Side-chain choices in a minibinder for a NusG-like domain

How do you cover a greasy surface that has charges scattered through it? That was the problem posed by this site on a NusG-like N-terminal domain-containing protein from Bacteroidaceae. Its strands and loops displayed methionines, valines and aromatic rings alongside arginines, a lysine and a glutamate, and a 67-residue minibinder had to accommodate them all.

The target sequence: MEEIHWYALYVRMHHEKKTAEQFKALGVEHFLPVQEVVRQWSDRKKKMTVVVIPMLIFVHVTEKRRIELLKQIPSLSGTLMDRCTQRPAIIRQEEMERFMFMLDYSEESIHFSNESMKPGEDVIVIKGPLNGLVGQLVTLNGKTQITVRLEQLGYATVEMPVGFVQKLSANGK

The starting binder sequence: EEPLRIFNFELNGLPFSVLARNVDDAFRKLHERFRMYYTRDGNTAIVDYGLDGTYTLSLILVEEVKQ

This is the structural model for those sequences.
């Protein structure tokens, strides 16, 4: 009966992955933002899964279920609150989908930040593994980046060749 | 005796808020509420995730407690 929303939950430091496994075992739809990276160790390379946003996990549940999880799972320490309404933040479905897509398919390192960003052009990726991603094109440190905004949190950025994107025009082009 | 205030911190964009009387108390409350482990330097701290990276925790805003 209640609507299902994306919420962001605070997680005890270093318990992000373990909490995700508990959610999987409970049948809870969730997303832990991680990225596979390759690190050089001595005489070999090692693949590692790293957390992109420390101390945070997303869940797709009702408000009632969110409260139940907070009581049931000791590694959860609270809910991200909306800055304007002082209620639990609800992450917009389309933003969450863009963010998950970016993390699932990006071959480049993704960086997350809440620093103010000058508005960039709205674009769609037309080439490469992120084909179909909608976001904003910005220049950071002399490099072209595509950004996905999570209104309640900040934005995720990844390097994107300018030739891989197409502008989204205000007049529908 | 100092009144209770809301101490608002950020860790790589993620807000962490605690109710405390001063900044020393606020850092202790961060550990209590969120189980955050950090190396403090004044009003900032380093949160070390090992190979996952290091992150800066900063005090952003202190607010009065409202009714």
């Amino acid at each position: 009966m209640e609507e299902i929303h994306w919420y962001a939950l605070y997680v005890r430091m270093h318990h992000e992955k373990k909490t995700a496994e508990q959610f999987k075992a409970l049948g809870v739809e969730h997303f832990l933002p991680v990225q596979e990276v390759v690190r050089q160790w001595s005489d070999r390379k090692k693949k590692m899964t790293v957390v992109v946003i420390p101390m945070l996990i997303f869940v797709h549940v009702t408000e009632k279920r969110r409260i139940e999880l907070l009581k049931q799972i000791p590694s959860l320490s609270g809910t991200l609150m909306d800055r304007c309404t002082q209620r639990p933040a609800i992450i917009r479905q389309e933003e969450m989908e863009r963010f998950m897509f970016m993390l699932d398919y990006s071959e480049e390192s993704i960086h997350f930040s809440n620093e103010s960003m000058k508005p960039g052009e709205d674009v769609i990726v037309i080439k490469g593994p992120l084909n179909g991603l909608v976001g904003q094109l910005v220049t950071l440190n002399g490099k072209t980046q595509i950004t996905v905004r999570l209104e309640q949190l900040g934005y995720a950025t990844v390097e994107m060749p300018v030739g891989f994107v197409q502008k989204l025009s205000a007049n529908g082009k | 005796e100092e009144p209770l205030r809301i101490f608002n911190f950020e860790l790589n964009g993620l807000p962490f808020s605690v109710l405390a009387r001063n900044v020393d108390d606020a850092f202790r409350k961060l550990h209590e509420r969120f189980r955050m482990y950090y190396t403090r330097d004044g009003n900032t701290a380093i949160v070390d995730y090992g190979l996952d990276g290091t992150y800066t925790l900063s005090l952003i805003l202190v607010e009065e407690v409202k009714q």

Every structure and every effect on binding described here came from computation, not from experiment.

In the starting model, the binder's second strand laid Leu14, Pro15 and Phe16 beside target Tyr10, and Phe34 joined them from the binder's first helix. Binder Tyr49 lay against target Met13, His14, Glu16 and Pro54, while binder Leu51 and Asp52 reached target Trp41, Met48 and Val50. Each mutant of the binder was compared with its parent, the best design up to that point, and mutations were carried forward only when the mutant ranked higher.

1. The p.Phe34Tyr mutant was predicted to be a worse binder than the parent. Phe34 had rested against target Tyr10, and with tyrosine there the binder could not be placed reliably. The only addition was a hydroxyl, so the ring's surroundings may have lacked either the room or a hydrogen-bond partner for it.

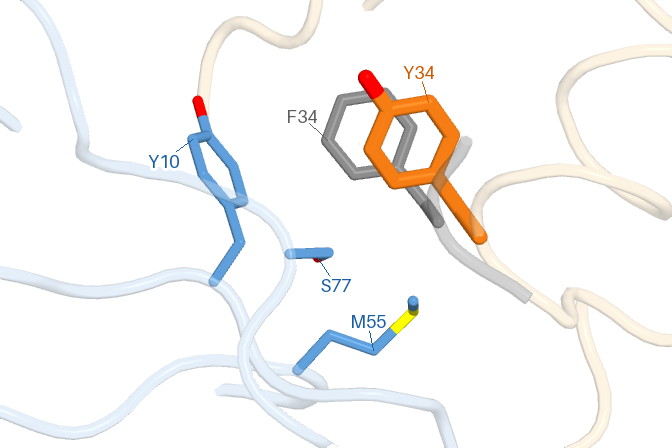
Binder p.Phe34Tyr is overlaid on the parent's pose, with the old side chain gray, the new one orange, and target Tyr10, Met55 and Ser77 blue. Throughout, dashed lines are the polar contacts of just the one model drawn; the discussion ignores those that don't recur across predictions.

2. With p.Leu14Phe + p.Pro15Val + p.Leu51Asp, the modelled interaction was undermined. In the parent, Leu14 touched target Tyr10 and Leu56, Pro15 met target Leu80, and loop residue Leu51 covered target Trp41 and Met48. No dependable complex emerged, and with two patches altered at once, no single mutation could be blamed.

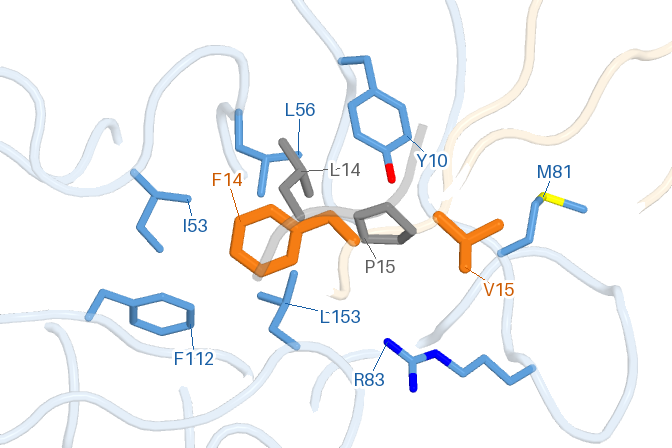
Binder p.Leu14Phe + p.Pro15Val is shown with target Tyr10, Ile53, Leu56 and Arg83.

3. If p.Leu14Ala + p.Val47Trp + p.Tyr49Leu was introduced, binding was expected to weaken. Alanine shortened the side chain that had reached target Tyr10 and Leu56. On the binder's fourth strand, tryptophan added bulk where valine had met target Met13, and leucine could not supply tyrosine's hydrogen bond to target Glu16. Any of these might have mattered, but the mutant's position was too uncertain to tell.

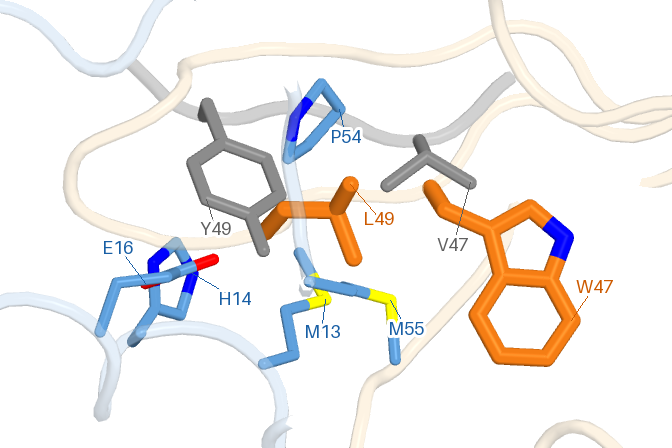
Binder p.Val47Trp + p.Tyr49Leu is overlaid on the parent's pose near target Met13, His14, Glu16 and Pro54.

4. Our calculations indicated that p.Phe16Leu + p.Arg33Ala + p.Tyr49Trp disfavored complex formation. Binder Phe16 had leaned on target Tyr10 and Met55, whereas binder Arg33 only grazed target Ser77. That made the two aromatic replacements the likelier culprits, one removing a ring and the other enlarging one, though there was no trustworthy structure to check.

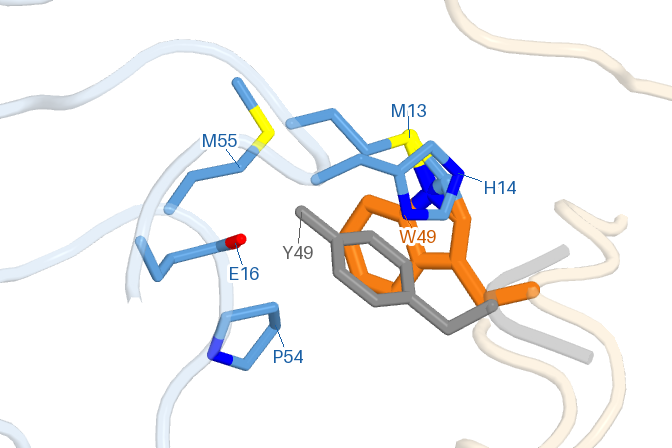
Binder p.Tyr49Trp appears beside target Met13, His14, Glu16 and Pro54.

5. Introduced alone, p.Leu14Tyr was a setback for predicted binding. Leucine had fitted against target Tyr10 and Leu56, and the mutant found no convincing placement. A long, rigid ring with a polar tip probably suited this nonpolar patch less well than the compact leucine did.

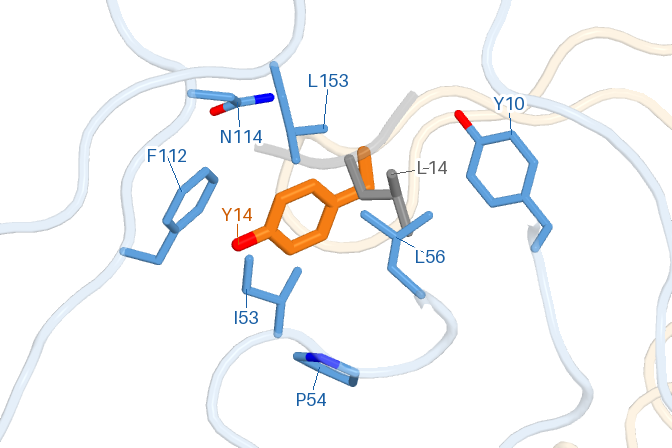
Binder p.Leu14Tyr is drawn among target Tyr10, Ile53, Pro54 and Leu56.

6. The p.Leu14Phe + p.Pro15Ile mutant looked, by calculation, like a poorer binder than the parent. These second-strand positions had provided packing and a backbone hydrogen bond to target Tyr10, and their new contacts could not be established. Phenylalanine has no hydroxyl, which hinted that ring shape itself was unwelcome at binder position 14, although the accompanying mutation clouded that inference.

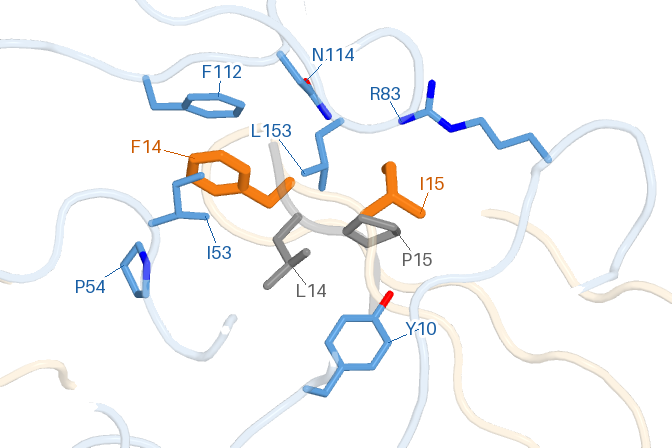
Binder p.Leu14Phe + p.Pro15Ile is shown near target Tyr10, Ile53, Pro54 and Arg83.

7. Owing to p.Phe34Gly + p.Tyr49Phe, the computed interaction was weakened. The binder gave up both the ring that met target Tyr10 and the hydroxyl available to target Glu16, and its docking became uncertain. Glycine might also have loosened the helix, but these costs could not be separated.

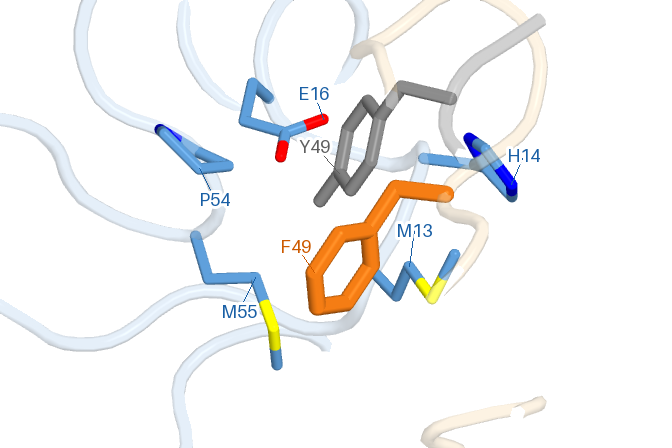
Binder p.Tyr49Phe is superimposed on the parent's pose beside target Met13, His14, Glu16 and Pro54.

8. If the binder carried p.Pro15Thr + p.Met36Ile + p.Asp48Pro, binding was predicted to decline. Its loop residue Met36 had contacted target Met55, while its Asp48 merely brushed target Met13 and His14. No clear binding geometry resulted. Even a lightly engaged position can matter structurally, and proline, which lacks a backbone amide hydrogen, may have disturbed the fourth strand.

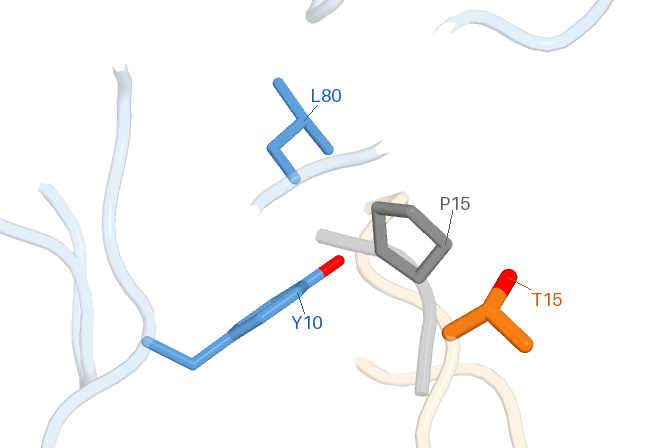
Binder p.Pro15Thr is drawn with target Tyr10 and Leu80.

9. The calculations suggested that p.Phe34Trp + p.Met36Val worked against complex formation. A larger ring replaced the one beside target Tyr10, and a short, branched side chain replaced the flexible one that reached target Met55. Crowding at one spot and a gap at the other were plausible, but the model was too uncertain to show either.

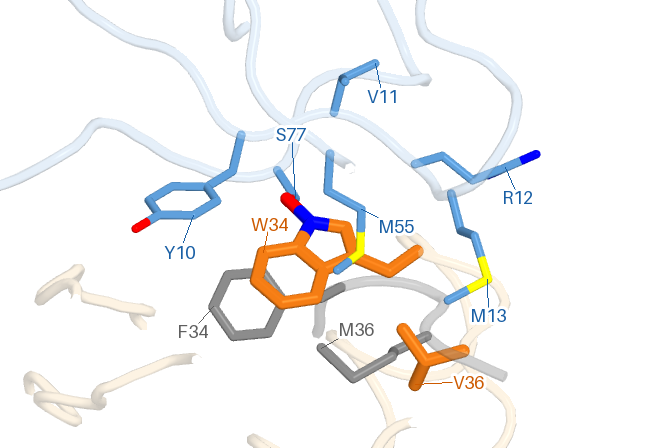
Binder p.Phe34Trp + p.Met36Val appears with target Tyr10, Arg12, Met13 and Met55.

10. In this binder, p.Leu14Met + p.Pro15Asp + p.Phe34Leu was a step back for modelled binding. All three original residues had engaged target Tyr10, and no reliable arrangement replaced theirs. Keeping binder positions 14 and 34 hydrophobic was not enough here, perhaps because shape mattered, or because aspartate brought a charge close to target Leu80.

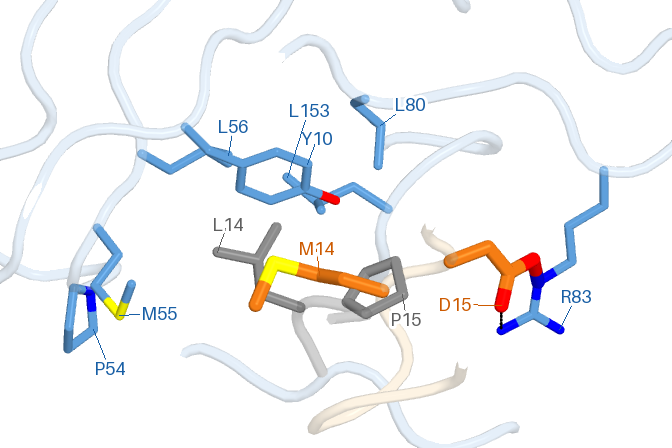
Binder p.Leu14Met + p.Pro15Asp is shown with target Tyr10, Leu56, Leu80 and Arg83.

11. The p.Asp52Gln mutant was predicted to be a far better binder than the parent. On the fifth strand, aspartate had packed against target Val50; glutamine reached both target Val50 and Val51, and its backbone hydrogen-bonded to target Arg39. A longer, neutral side chain presumably lay more comfortably on valines than a carboxylate, which is costly to strip of water. Farther away, binder Arg33 gained a hydrogen bond to the backbone of target Ser77, and binder Phe34 added packing on target Met55 and a backbone-to-backbone bond with target Met13. This mutant became the parent.

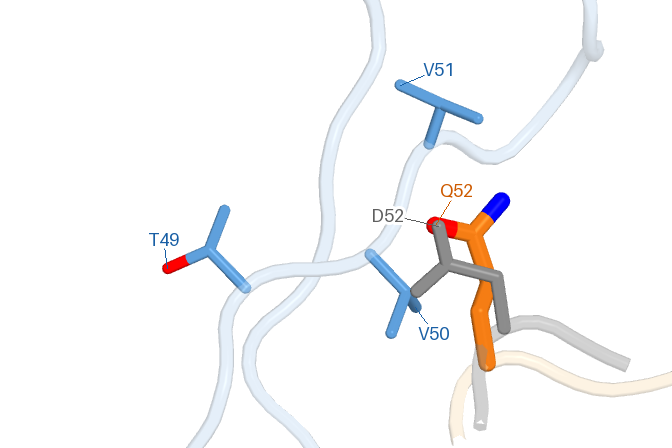
Binder p.Asp52Gln is drawn beside target Thr49, Val50 and Val51.

12. With p.Phe34Asn, the predicted interaction was severely undermined. By now the ring lay against target Tyr10, Met55 and Ser77, and without it the binder had no credible placement. A small polar amide apparently could not stand in for that broad nonpolar face.

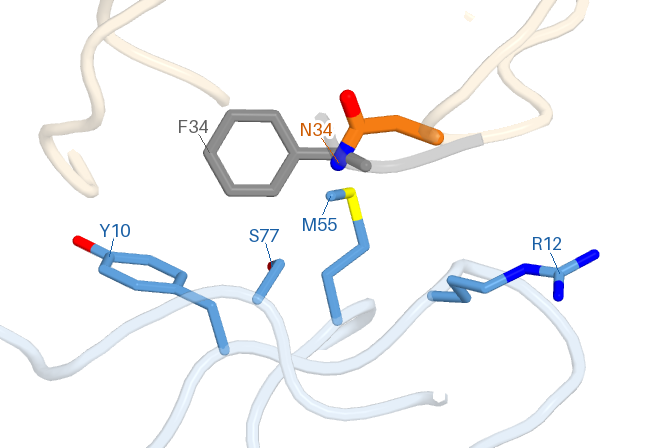
Binder p.Phe34Asn appears among target Tyr10, Arg12, Met55 and Ser77.

13. If p.Leu14Phe + p.Arg35Val + p.Gln52Leu was introduced, binding was expected to weaken greatly. The set put a ring at the position facing target Leu56, a branched residue in the loop by target Arg12, and a pure hydrocarbon in place of the glutamine on target Val50 and Val51. The complex was too poorly defined to reveal which mattered most.

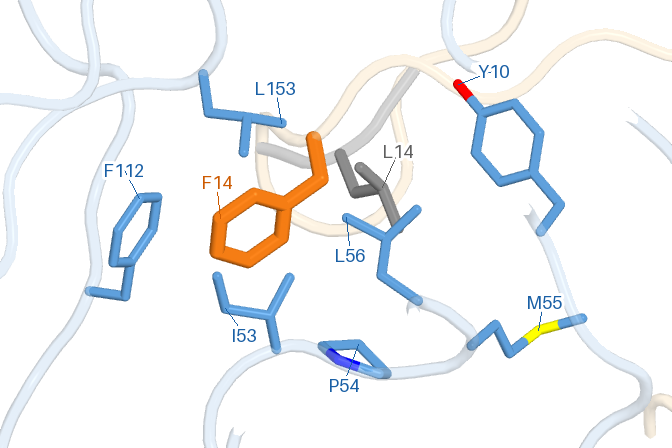
Binder p.Leu14Phe is shown with target Tyr10, Ile53, Pro54 and Leu56.

14. Our calculations indicated that p.Arg33Lys + p.Arg35Gly favored complex formation. Binder Arg35 had pressed against target Arg12, positive charge beside positive charge, whereas glycine made only glancing contact. Binder position 33 exchanged its hydrogen bond to target Ser77 for one from its own backbone to target Arg12, and the backbone of binder Glu32 bonded to that arginine too. Relief of repulsion was a reasonable explanation, though neither mutation was tested alone. Both were carried forward.

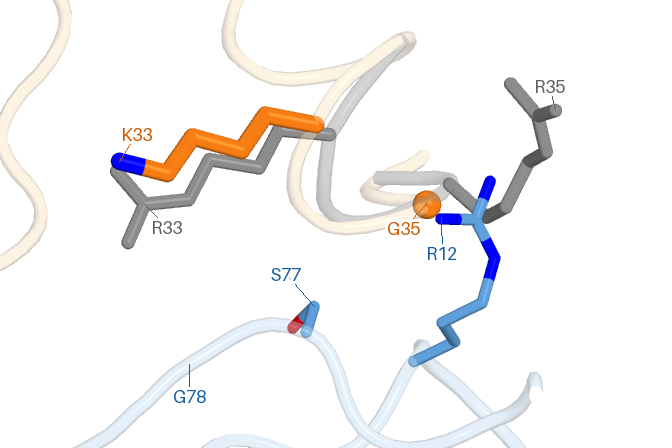
Binder p.Arg33Lys + p.Arg35Gly is drawn with target Arg12, Ser77 and Gly78.

15. Introduced into this parent, p.Gly35Ile was a major setback for predicted binding. Isoleucine gained packing on target Met55, and binder Tyr49 gained a hydrogen bond to the backbone of target His14, but binder Leu51 lost its backbone bond to target Arg39. Those contacts hardly explained so large a drop. Possibly the loop needed a conformation that was easy for glycine and strained for a beta-branched residue.

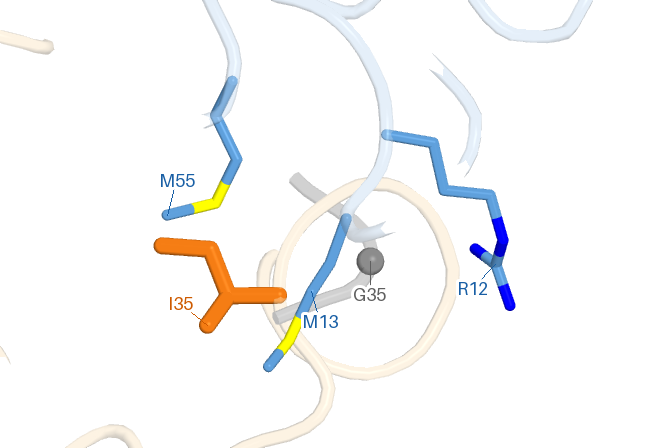
Binder p.Gly35Ile appears beside target Arg12, Met13 and Met55.

16. The p.Phe34Asp + p.Asp48Tyr + p.Gln52Thr mutant looked, by calculation, like a much worse binder than the parent. A carboxylate replaced the ring on target Tyr10 and Met55, and threonine replaced a glutamine that by then hydrogen-bonded to the backbone of target Val51. Either seemed a likelier cause than the change at lightly engaged binder position 48, but no secure model was available to decide.

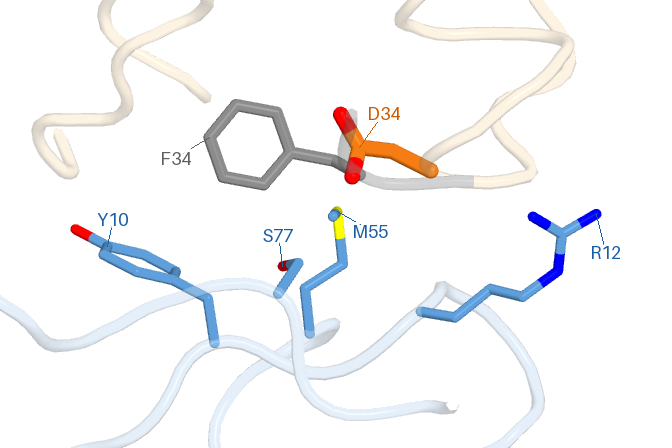
Binder p.Phe34Asp is shown among target Tyr10, Arg12, Met55 and Ser77.

17. Owing to p.Leu11Met + p.Pro15Ile + p.Leu51Glu, the computed interaction was reinforced. Binder Glu51 gave up leucine's packing on target Trp41 but formed a salt bridge with target Lys46, while still touching target Met48 and bonding through its backbone to target Arg39. Binder Ile15 kept the backbone bond to target Tyr10 and lost the packing on target Leu80. Binder position 11 only skimmed the surface before and after, though its neighbor Asn12 gained a hydrogen bond to the backbone of target Val52. The charge pair was an attractive explanation, but it was not isolated. All three mutations entered the parent.

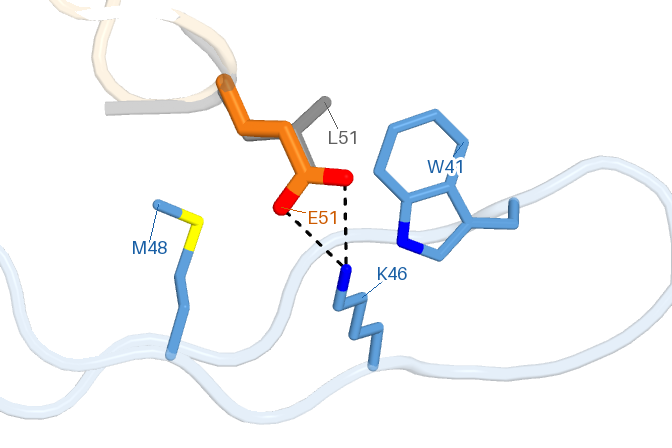
Binder p.Leu51Glu is drawn with target Trp41, Lys46 and Met48.

18. The calculations suggested that p.Lys33Thr + p.Phe34Ile + p.Tyr37Phe strongly disfavored complex formation. Binder Lys33 and Phe34 had made backbone hydrogen bonds to target Arg12 and Met13, respectively, while binder Tyr37 scarcely reached the target. The mutant could not be positioned with confidence. Two adjacent beta-branched residues may have distorted the end of the helix, on top of the loss of the ring.

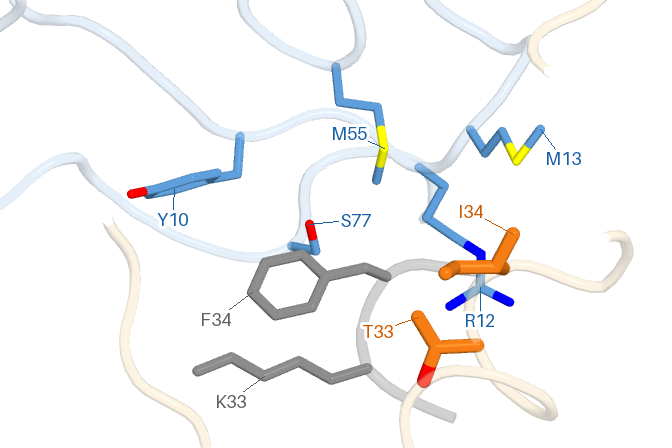
Binder p.Lys33Thr + p.Phe34Ile is overlaid on the parent's pose near target Tyr10, Arg12, Met13 and Met55.

19. If the binder carried p.Gly13Ser + p.Leu14Tyr + p.Tyr49Leu, binding was predicted to fall sharply. Binder Tyr14 traded leucine's partners, target Tyr10 and Leu56, for target Ile53, Leu153 and a hydrogen bond to the backbone of target Pro54. Binder Leu49 held on to target Met13 and Pro54 but lost target His14 and Glu16. Binder Ser13 touched target Asn114 without glycine's backbone bond, and the binder's Asn12 hydrogen bond and Glu51 salt bridge both vanished. The new contacts apparently could not repay such widespread losses.

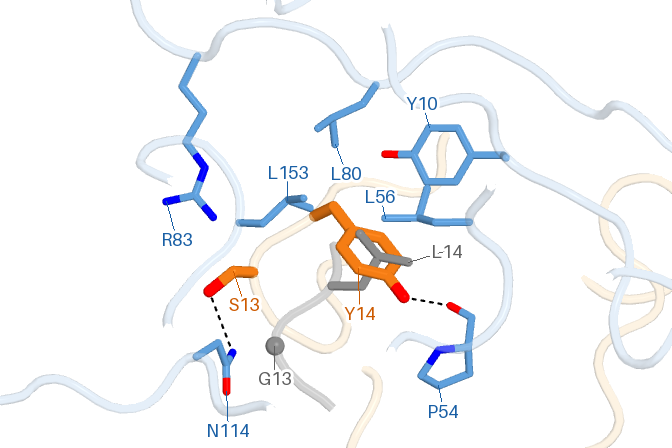
Binder p.Gly13Ser + p.Leu14Tyr appears with target Tyr10, Pro54, Leu56, Asn114 and Leu153.

The best design overall was mutant 17, which was predicted to bind far better than the starting binder. It carried p.Leu11Met + p.Pro15Ile + p.Arg33Lys + p.Arg35Gly + p.Leu51Glu + p.Asp52Gln.

Its sequence: EEPLRIFNFEMNGLIFSVLARNVDDAFRKLHEKFGMYYTRDGNTAIVDYGEQGTYTLSLILVEEVKQ

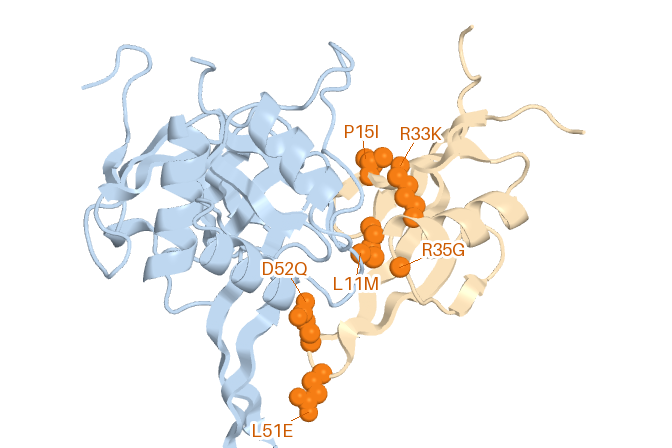
The whole final complex is shown with the target pale blue, the binder pale orange, and the side chains that differ from the start as orange spheres.

So what did this target want? The predictions favored a closely fitted nonpolar center, with binder Leu14, Phe16 and Phe34 gathered around target Tyr10, Met55 and Leu56. Phenylalanine at binder position 34 outranked both tyrosine and asparagine in single mutations, and leucine at 14 outranked tyrosine. Next to this center, binder Met36, Val47 and Tyr55 covered target Met55, Met13 and Pro54, respectively. Binder Tyr49 offered both a ring for packing and a hydrogen bond to target Glu16, although it was only ever replaced alongside other mutations.

Around the center, the predictions favored side chains matched to the local charge. The clearest case was neutral glutamine at binder position 52, against the target's valines. Glycine at binder position 35, beside target Arg12, and glutamate at binder position 51, facing target Lys46, were favored as parts of combinations. Binder positions 13, 15, 32 and 33 contributed hydrogen bonds through their backbones.

The predictions argued against rings at binder position 14, any of the tested replacements for binder Phe34 or Tyr49, a return to aspartate at 52, and a positive or beta-branched side chain at 35. They favored keeping the shapes in the center and tuning charge and flexibility around it.